# Binding a helical face of a bacterial ribbon-helix-helix protein

This site asks a binder to cover a long, partly greasy surface while accommodating the polar groups scattered through it. The target, a bacterial ribbon-helix-helix domain-containing protein, presents helices on which leucines, isoleucines and a methionine lie among tyrosine hydroxyls and charged side chains. A neighboring loop offers backbone hydrogen bonds.

Target sequence: MARNARISHGKSNESSKHGGDPRRSRTVRFSDSEWRLVEDAALRQGIPASQFVRAATLAAAEERLDRPAETVVPPGYLALIEDIYRGVYLLTTLRGQELLRAERKDELDDILDDGHKAMAEALGEKPA

Starting minibinder, 64 residues: MAKYKSNPKRYEELLEMFTGADSFEEQYEMHIKELKKVRTIRSLIELLFIMGEAHIEFFIRLHQ

All structures and binding outcomes here are computed predictions, with no affinity measurements behind them.

In the starting model, binder helix 2 lies against target Glu82, Tyr85 and Tyr89. Helix 3 spans the surface from target Leu123 to Leu100, and the binder's N-terminal loop rests near target Met119. Each mutant is made from the running best and compared with it.

## Helix 2 and the target tyrosines

His31Trp, in helix 2, is predicted to bind worse. The binder's histidine hydrogen-bonds to target Tyr85 and lies against both Tyr85 and Tyr89. The mutant cannot be placed reliably, so it is only an inference that the larger indole fits this polar niche poorly.

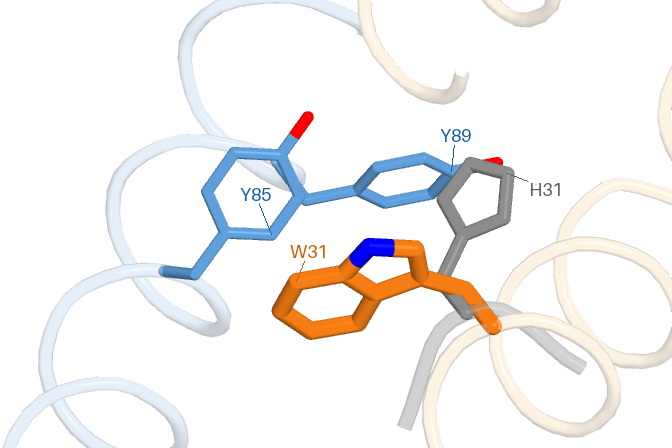
His31Trp beside target Tyr85 and Tyr89, with the old side chain in gray, the new one in orange and target residues in blue. The close-ups each come from a single predicted structure, whose polar contacts are dashed; the discussion ignores those that don't recur across predictions.

Computed binding also goes down with His31Gln and Leu35Val together. Binder Leu35, a turn along from His31, originally contacts target Glu82 and Tyr85, and again the mutant has no trustworthy placement. Glutamine lacks a ring, while valine is shorter than leucine and less suited to a helix, so either could be responsible.

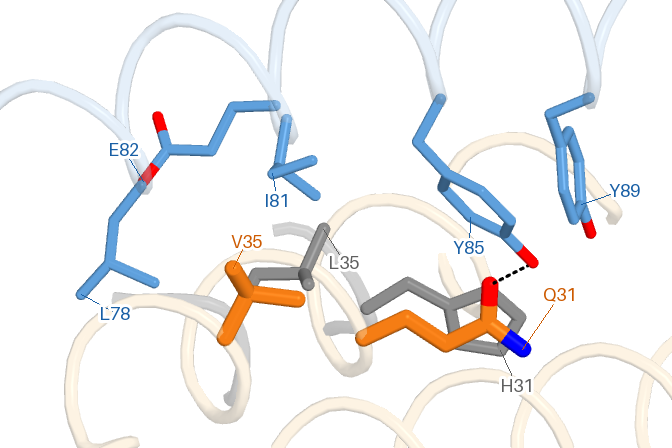
His31Gln and Leu35Val with target Leu78, Ile81, Glu82, Tyr85 and Tyr89.

## The N-terminal loop

Tyr4Leu leaves computed binding about where it was, and the starting design remains the running best. The binder's tyrosine rests on target Met119, Ala120 and Glu125, whereas leucine only grazes Leu123. The aromatic ring's contacts appear to be dispensable.

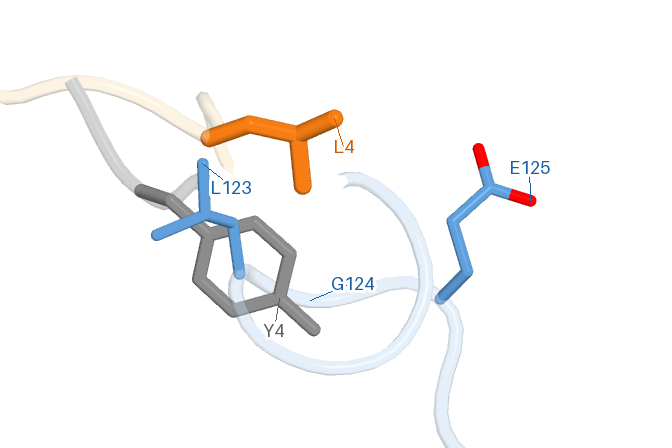
Tyr4Leu near target Leu123, Gly124 and Glu125, with the old binder laid onto the new pose.

Lys5Phe is favored by the calculation and becomes the running best. The lysine has no lasting partner, but phenylalanine settles against target Met119, whose flexible, nonpolar side chain suits an aromatic ring. This plausibly anchors the loop. Elsewhere, binder Lys36 gains a salt bridge to target Glu82, Arg42 a hydrogen bond to the target Leu123 backbone, and Glu53 a contact with target His116, while Val38 leaves target Leu78.

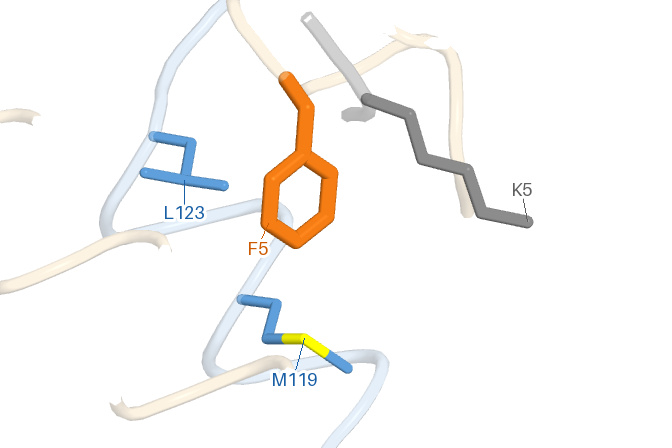
Lys5Phe with target Met119 and Leu123.

## The surfaces around target Thr93 and Glu82

Computed binding goes up with Phe24Pro and Lys36Arg, at opposite ends of helix 2, and both are carried forward. Proline gives up the ring's packing against target Tyr89 but keeps the backbone hydrogen bond to it and the contact with Thr93. Arginine preserves the salt bridge to target Glu82. Proline often suits the first turn of a helix and may steady this one, though the pair does not separate the two effects.

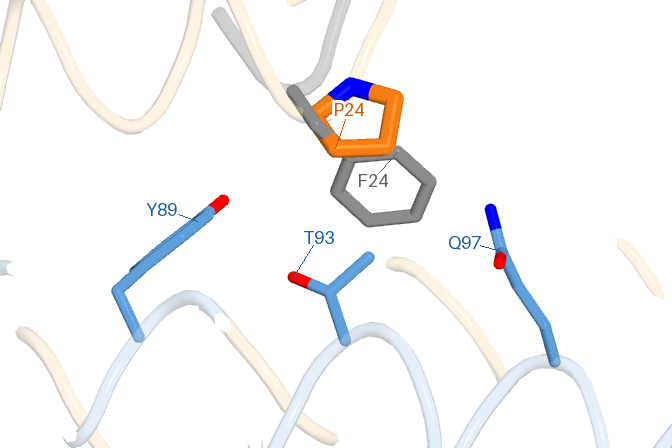
Phe24Pro with target Tyr89, Thr93 and Gln97.

The mutant combining Arg36Gln with Phe59Leu, in helix 3, is predicted to bind better and takes over as the running best. Glutamine replaces the salt bridge to target Glu82 with a hydrogen bond and packing. Phenylalanine reaches target Thr93, Gly96, Gln97 and Leu100, whereas leucine keeps only Thr93, so the local contacts do not explain the gain. The binder may sit differently overall, since its Val38 returns to target Leu78 and its Arg42 engages target Ala69 and Glu70, although Pro24 and Ile60 lose some packing.

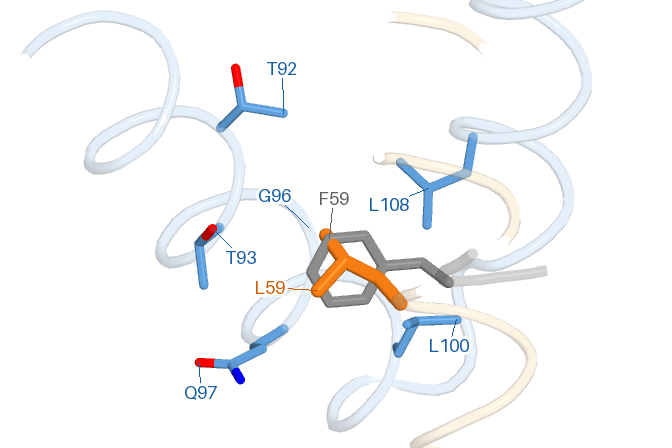
Phe59Leu among target Thr92, Thr93, Gly96, Gln97, Leu100 and Leu108.

## The patch around target Met119

Phe49Tyr, in helix 3, makes little difference to predicted binding and is not kept. Both rings cover target Ala118 and Met119, and tyrosine also reaches Gly115. The patch seems to have room for a hydroxyl without rewarding it.

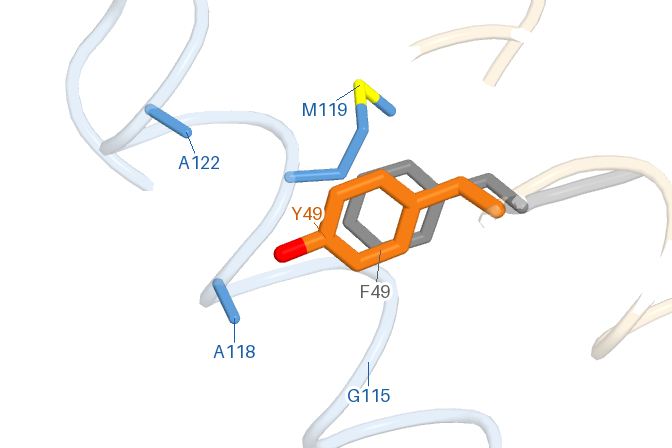
Phe49Tyr with target Gly115, Ala118, Met119 and Ala122.

The calculation is similarly indifferent to Met1Tyr at the binder's N-terminus, so methionine stays. It touches target His116 and Met119, while tyrosine retains only His116. A ring against that histidine may be an adequate exchange.

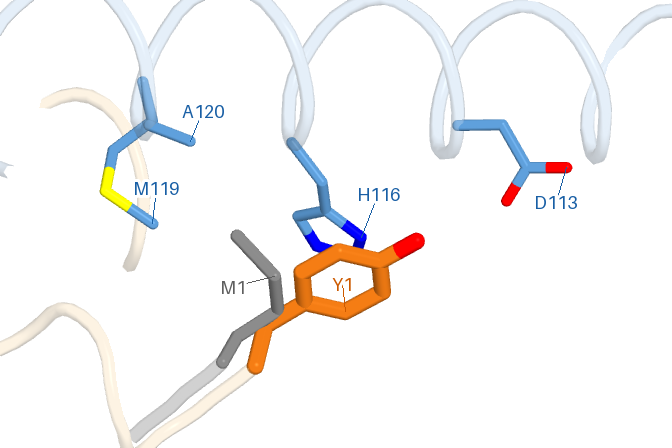
Met1Tyr with target Asp113, His116, Met119 and Ala120.

## The packed faces of helices 2 and 3

With Tyr28Glu and Leu59Arg, computed binding drops sharply. In the running best, binder Tyr28 lies across target Tyr85, Arg86 and Tyr89, and binder Leu59 meets target Thr93. The mutant yields no dependable complex. Putting charges at both packing positions probably disrupts the fit, but the share of each is unknown.

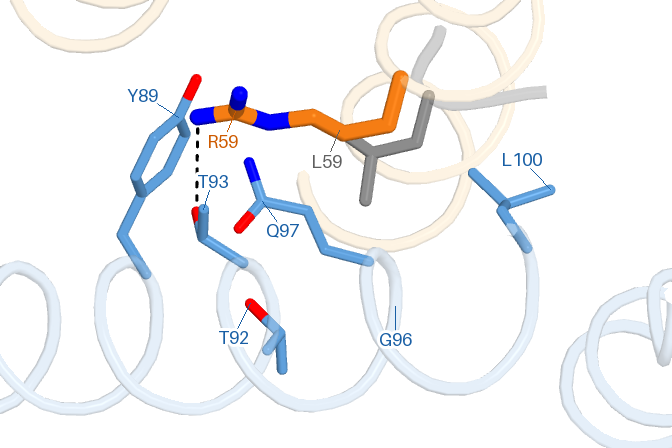
Leu59Arg with target Tyr89, Thr92, Thr93, Gly96, Gln97 and Leu100.

Tyr4Gly with Ile56Asp is strongly disfavored by the calculation. Binder Ile56, in helix 3, nestles among target Leu108, Ile111 and Leu112, of which aspartate keeps only Leu112. Glycine loses the tyrosine's contact with target Ala120 and merely brushes Glu125. A carboxylate in a hydrophobic cluster is a likely cost, though a looser loop could contribute.

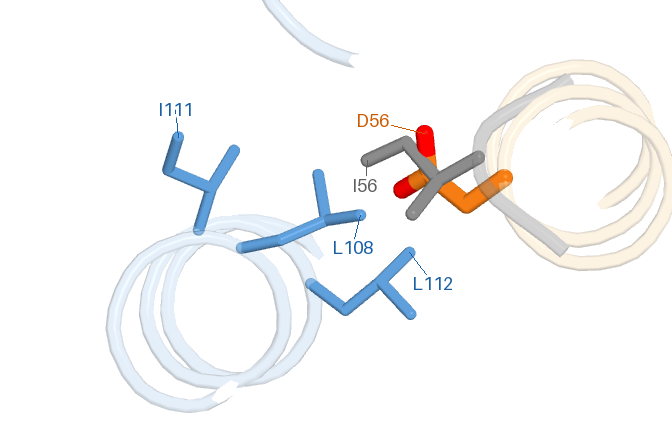
Ile56Asp with target Leu108, Ile111 and Leu112.

Glu57Lys, also in helix 3, is predicted to bind better and joins the running best. Both side chains only skim target Leu112, so direct contact offers no explanation. Binder Ile60 gains packing on target Leu108, while Arg42 loses its salt bridge to target Glu70 and Leu48 eases off target Tyr85. A positive charge might better complement the target's acidic Asp109 and Asp113, but no such pairing is seen.

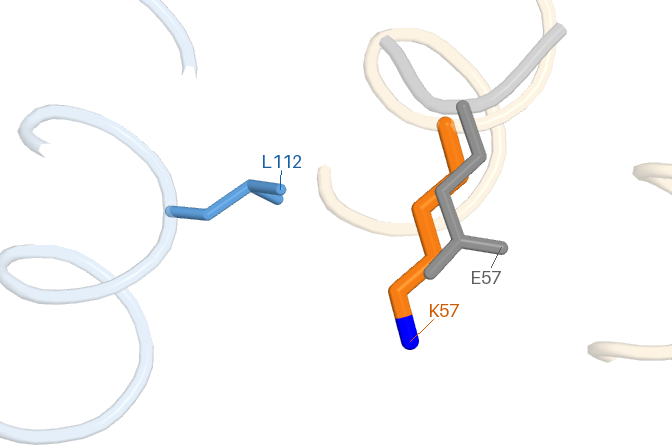
Glu57Lys beside target Leu112.

The mutant carrying Leu48Gly and Phe49Pro is predicted to bind far worse. Glycine loses the leucine's marginal contact with target Tyr85. Proline keeps target Met119 but not Ala118 or Ala122, which phenylalanine also covers. Both new residues tend to destabilize the middle of a helix, so damage to helix 3 may compound the lost packing.

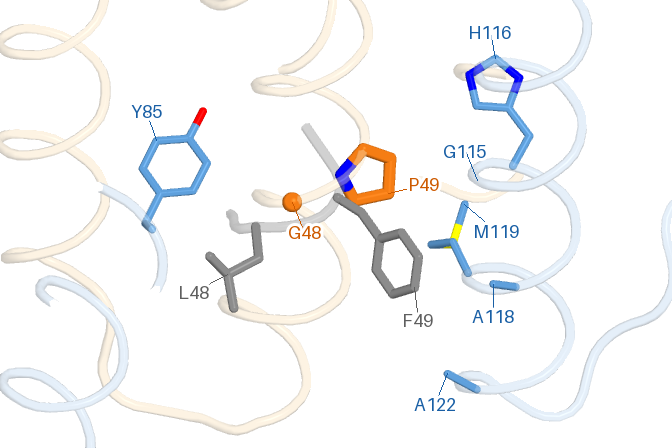
Leu48Gly and Phe49Pro with target Tyr85, Ala118, Met119 and Ala122.

## The binder's loops and the adjoining helix surfaces

Tyr4Glu and Val38Tyr together lower computed binding. Binder Tyr4 now rests on target Ala120 and Leu123, and glutamate instead brings a negative charge close to Glu125. In the loop after helix 2, tyrosine makes only glancing contact with target Leu78, where valine packs. Charge repulsion and a poorer fit are both plausible causes.

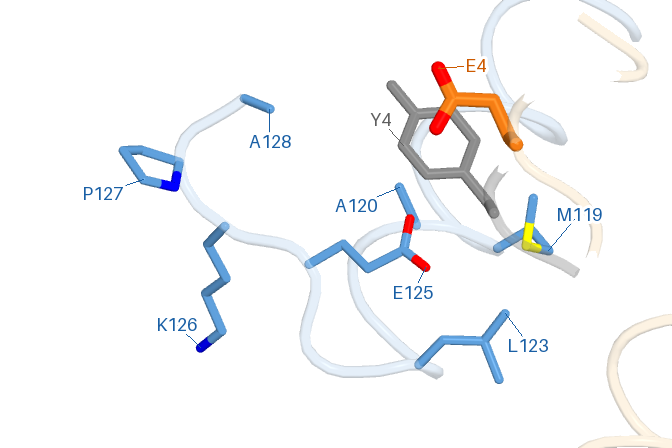
Tyr4Glu near target Met119, Ala120, Leu123 and Glu125.

The calculation also disfavors Tyr4Asp with Leu35Trp. Aspartate gives up target Ala120 and Leu123 and scarcely reaches Met119. Tryptophan keeps the leucine's contacts with target Ile81 and Glu82 and adds packing and a backbone hydrogen bond at Leu78. However, binder His31 no longer packs against target Tyr85, nor Gln36 against target Glu82. The indole may displace its neighbors, or the acidic loop residue may be the liability.

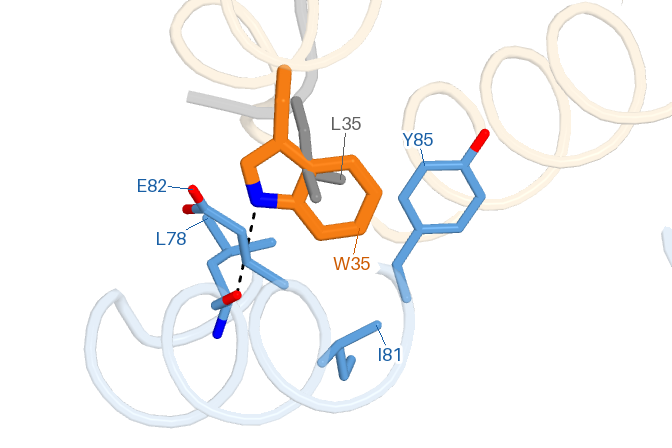
Leu35Trp with target Leu78, Ile81, Glu82 and Tyr85.

Predicted binding holds steady with Gln36Met and Arg39Asp, and neither is adopted. Methionine leans on target Leu78 in place of Glu82. Binder loop residue 39 keeps its main-chain hydrogen bond to target Val73, which may be why it tolerates a charge reversal.

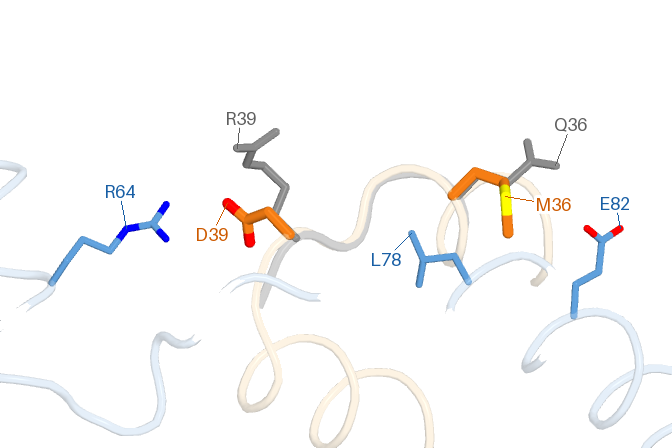
Gln36Met and Arg39Asp with target Arg64, Leu78 and Glu82.

Ser6Lys with Gln36Arg comes out about level in the calculation, leaving the running best unchanged. In the N-terminal loop, lysine forms a salt bridge to target Glu70 where serine has no stable partner, and arginine restores the bridge to target Glu82. Such ion pairs may do little more than repay the cost of shedding water.

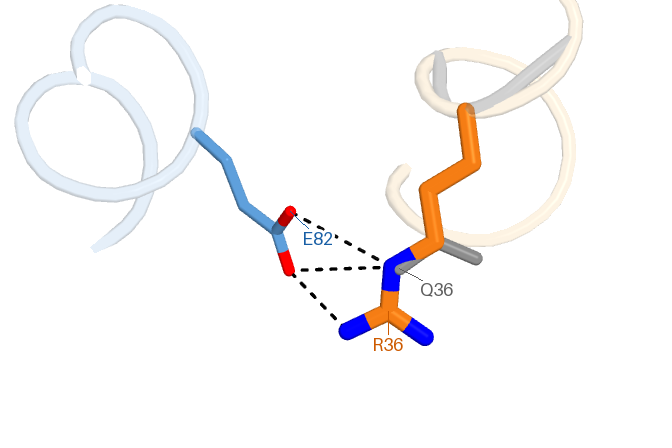
Gln36Arg beside target Glu82.

For Met1His with Ile56Met, computed binding falls steeply. Histidine adds a hydrogen bond to target His116 but loses Met119. Methionine at 56 retains target Leu108 and Leu112 but misses Ile111. The branched shape of isoleucine may matter as well as its hydrophobicity, although these modest contact changes do not settle which substitution causes so large a loss.

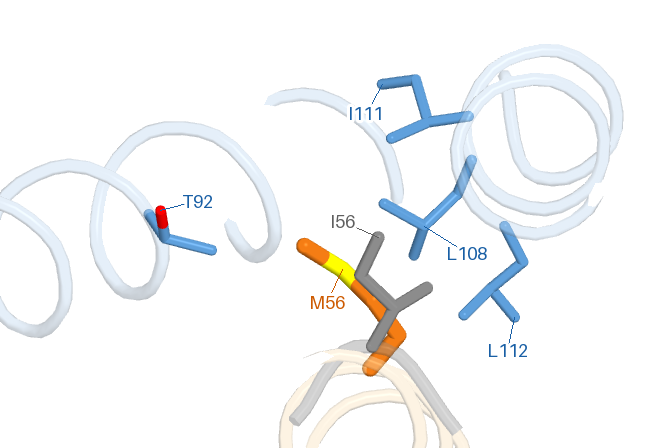
Ile56Met with target Thr92, Leu108, Ile111 and Leu112.

Arg39Ile is neither favored nor disfavored by the calculation and is not retained. The backbone hydrogen bond to target Val73 persists, as it does with aspartate, suggesting that this loop position works mainly through its main chain.

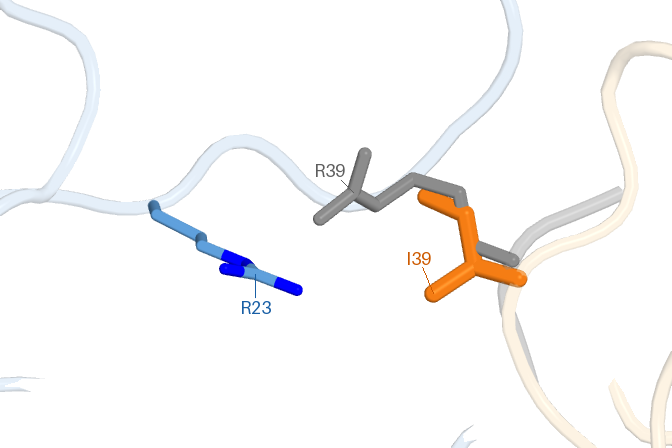
Arg39Ile with target Arg23.

## The interface as a whole

The best design overall carries Lys5Phe, Phe24Pro, Lys36Gln, Glu57Lys and Phe59Leu. It is predicted to bind far better than the start, and its interface is modelled with confidence.

Final sequence: MAKYFSNPKRYEELLEMFTGADSPEEQYEMHIKELQKVRTIRSLIELLFIMGEAHIKFLIRLHQ

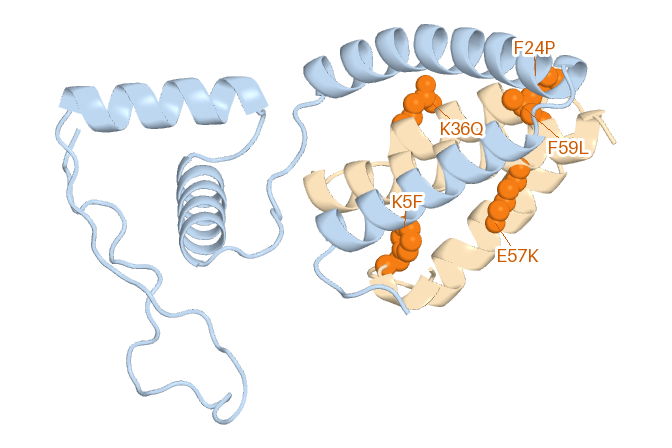
The final complex, with the target in pale blue, the binder in pale orange and side chains that differ from the start as orange spheres.

The predictions favor a binder that covers the target's nonpolar patches with closely fitting side chains. Aromatic rings at binder positions 5 and 49 suit target Met119, and isoleucine at 56 suits the cluster of target Leu108, Ile111 and Leu112. Binder Tyr28 and His31 engage the target tyrosines, with the histidine supplying a compact ring and a hydrogen bond. Moderate aliphatic residues serve at 35, 38 and 59, and the untested binder His55 hydrogen-bonds to target Thr93. Lysine is preferred to glutamate at 57, proline fits at 24, and positions 36 and 39 accept varied chemistry.

The predictions argue against charges at binder packing positions 28, 56 and 59, acidic residues at 4, tryptophan at 31 or 35, and helix breakers within helix 3, although most of these cautions rest on paired substitutions. Added salt bridges to target Glu70 and Glu82 bring no evident computed benefit.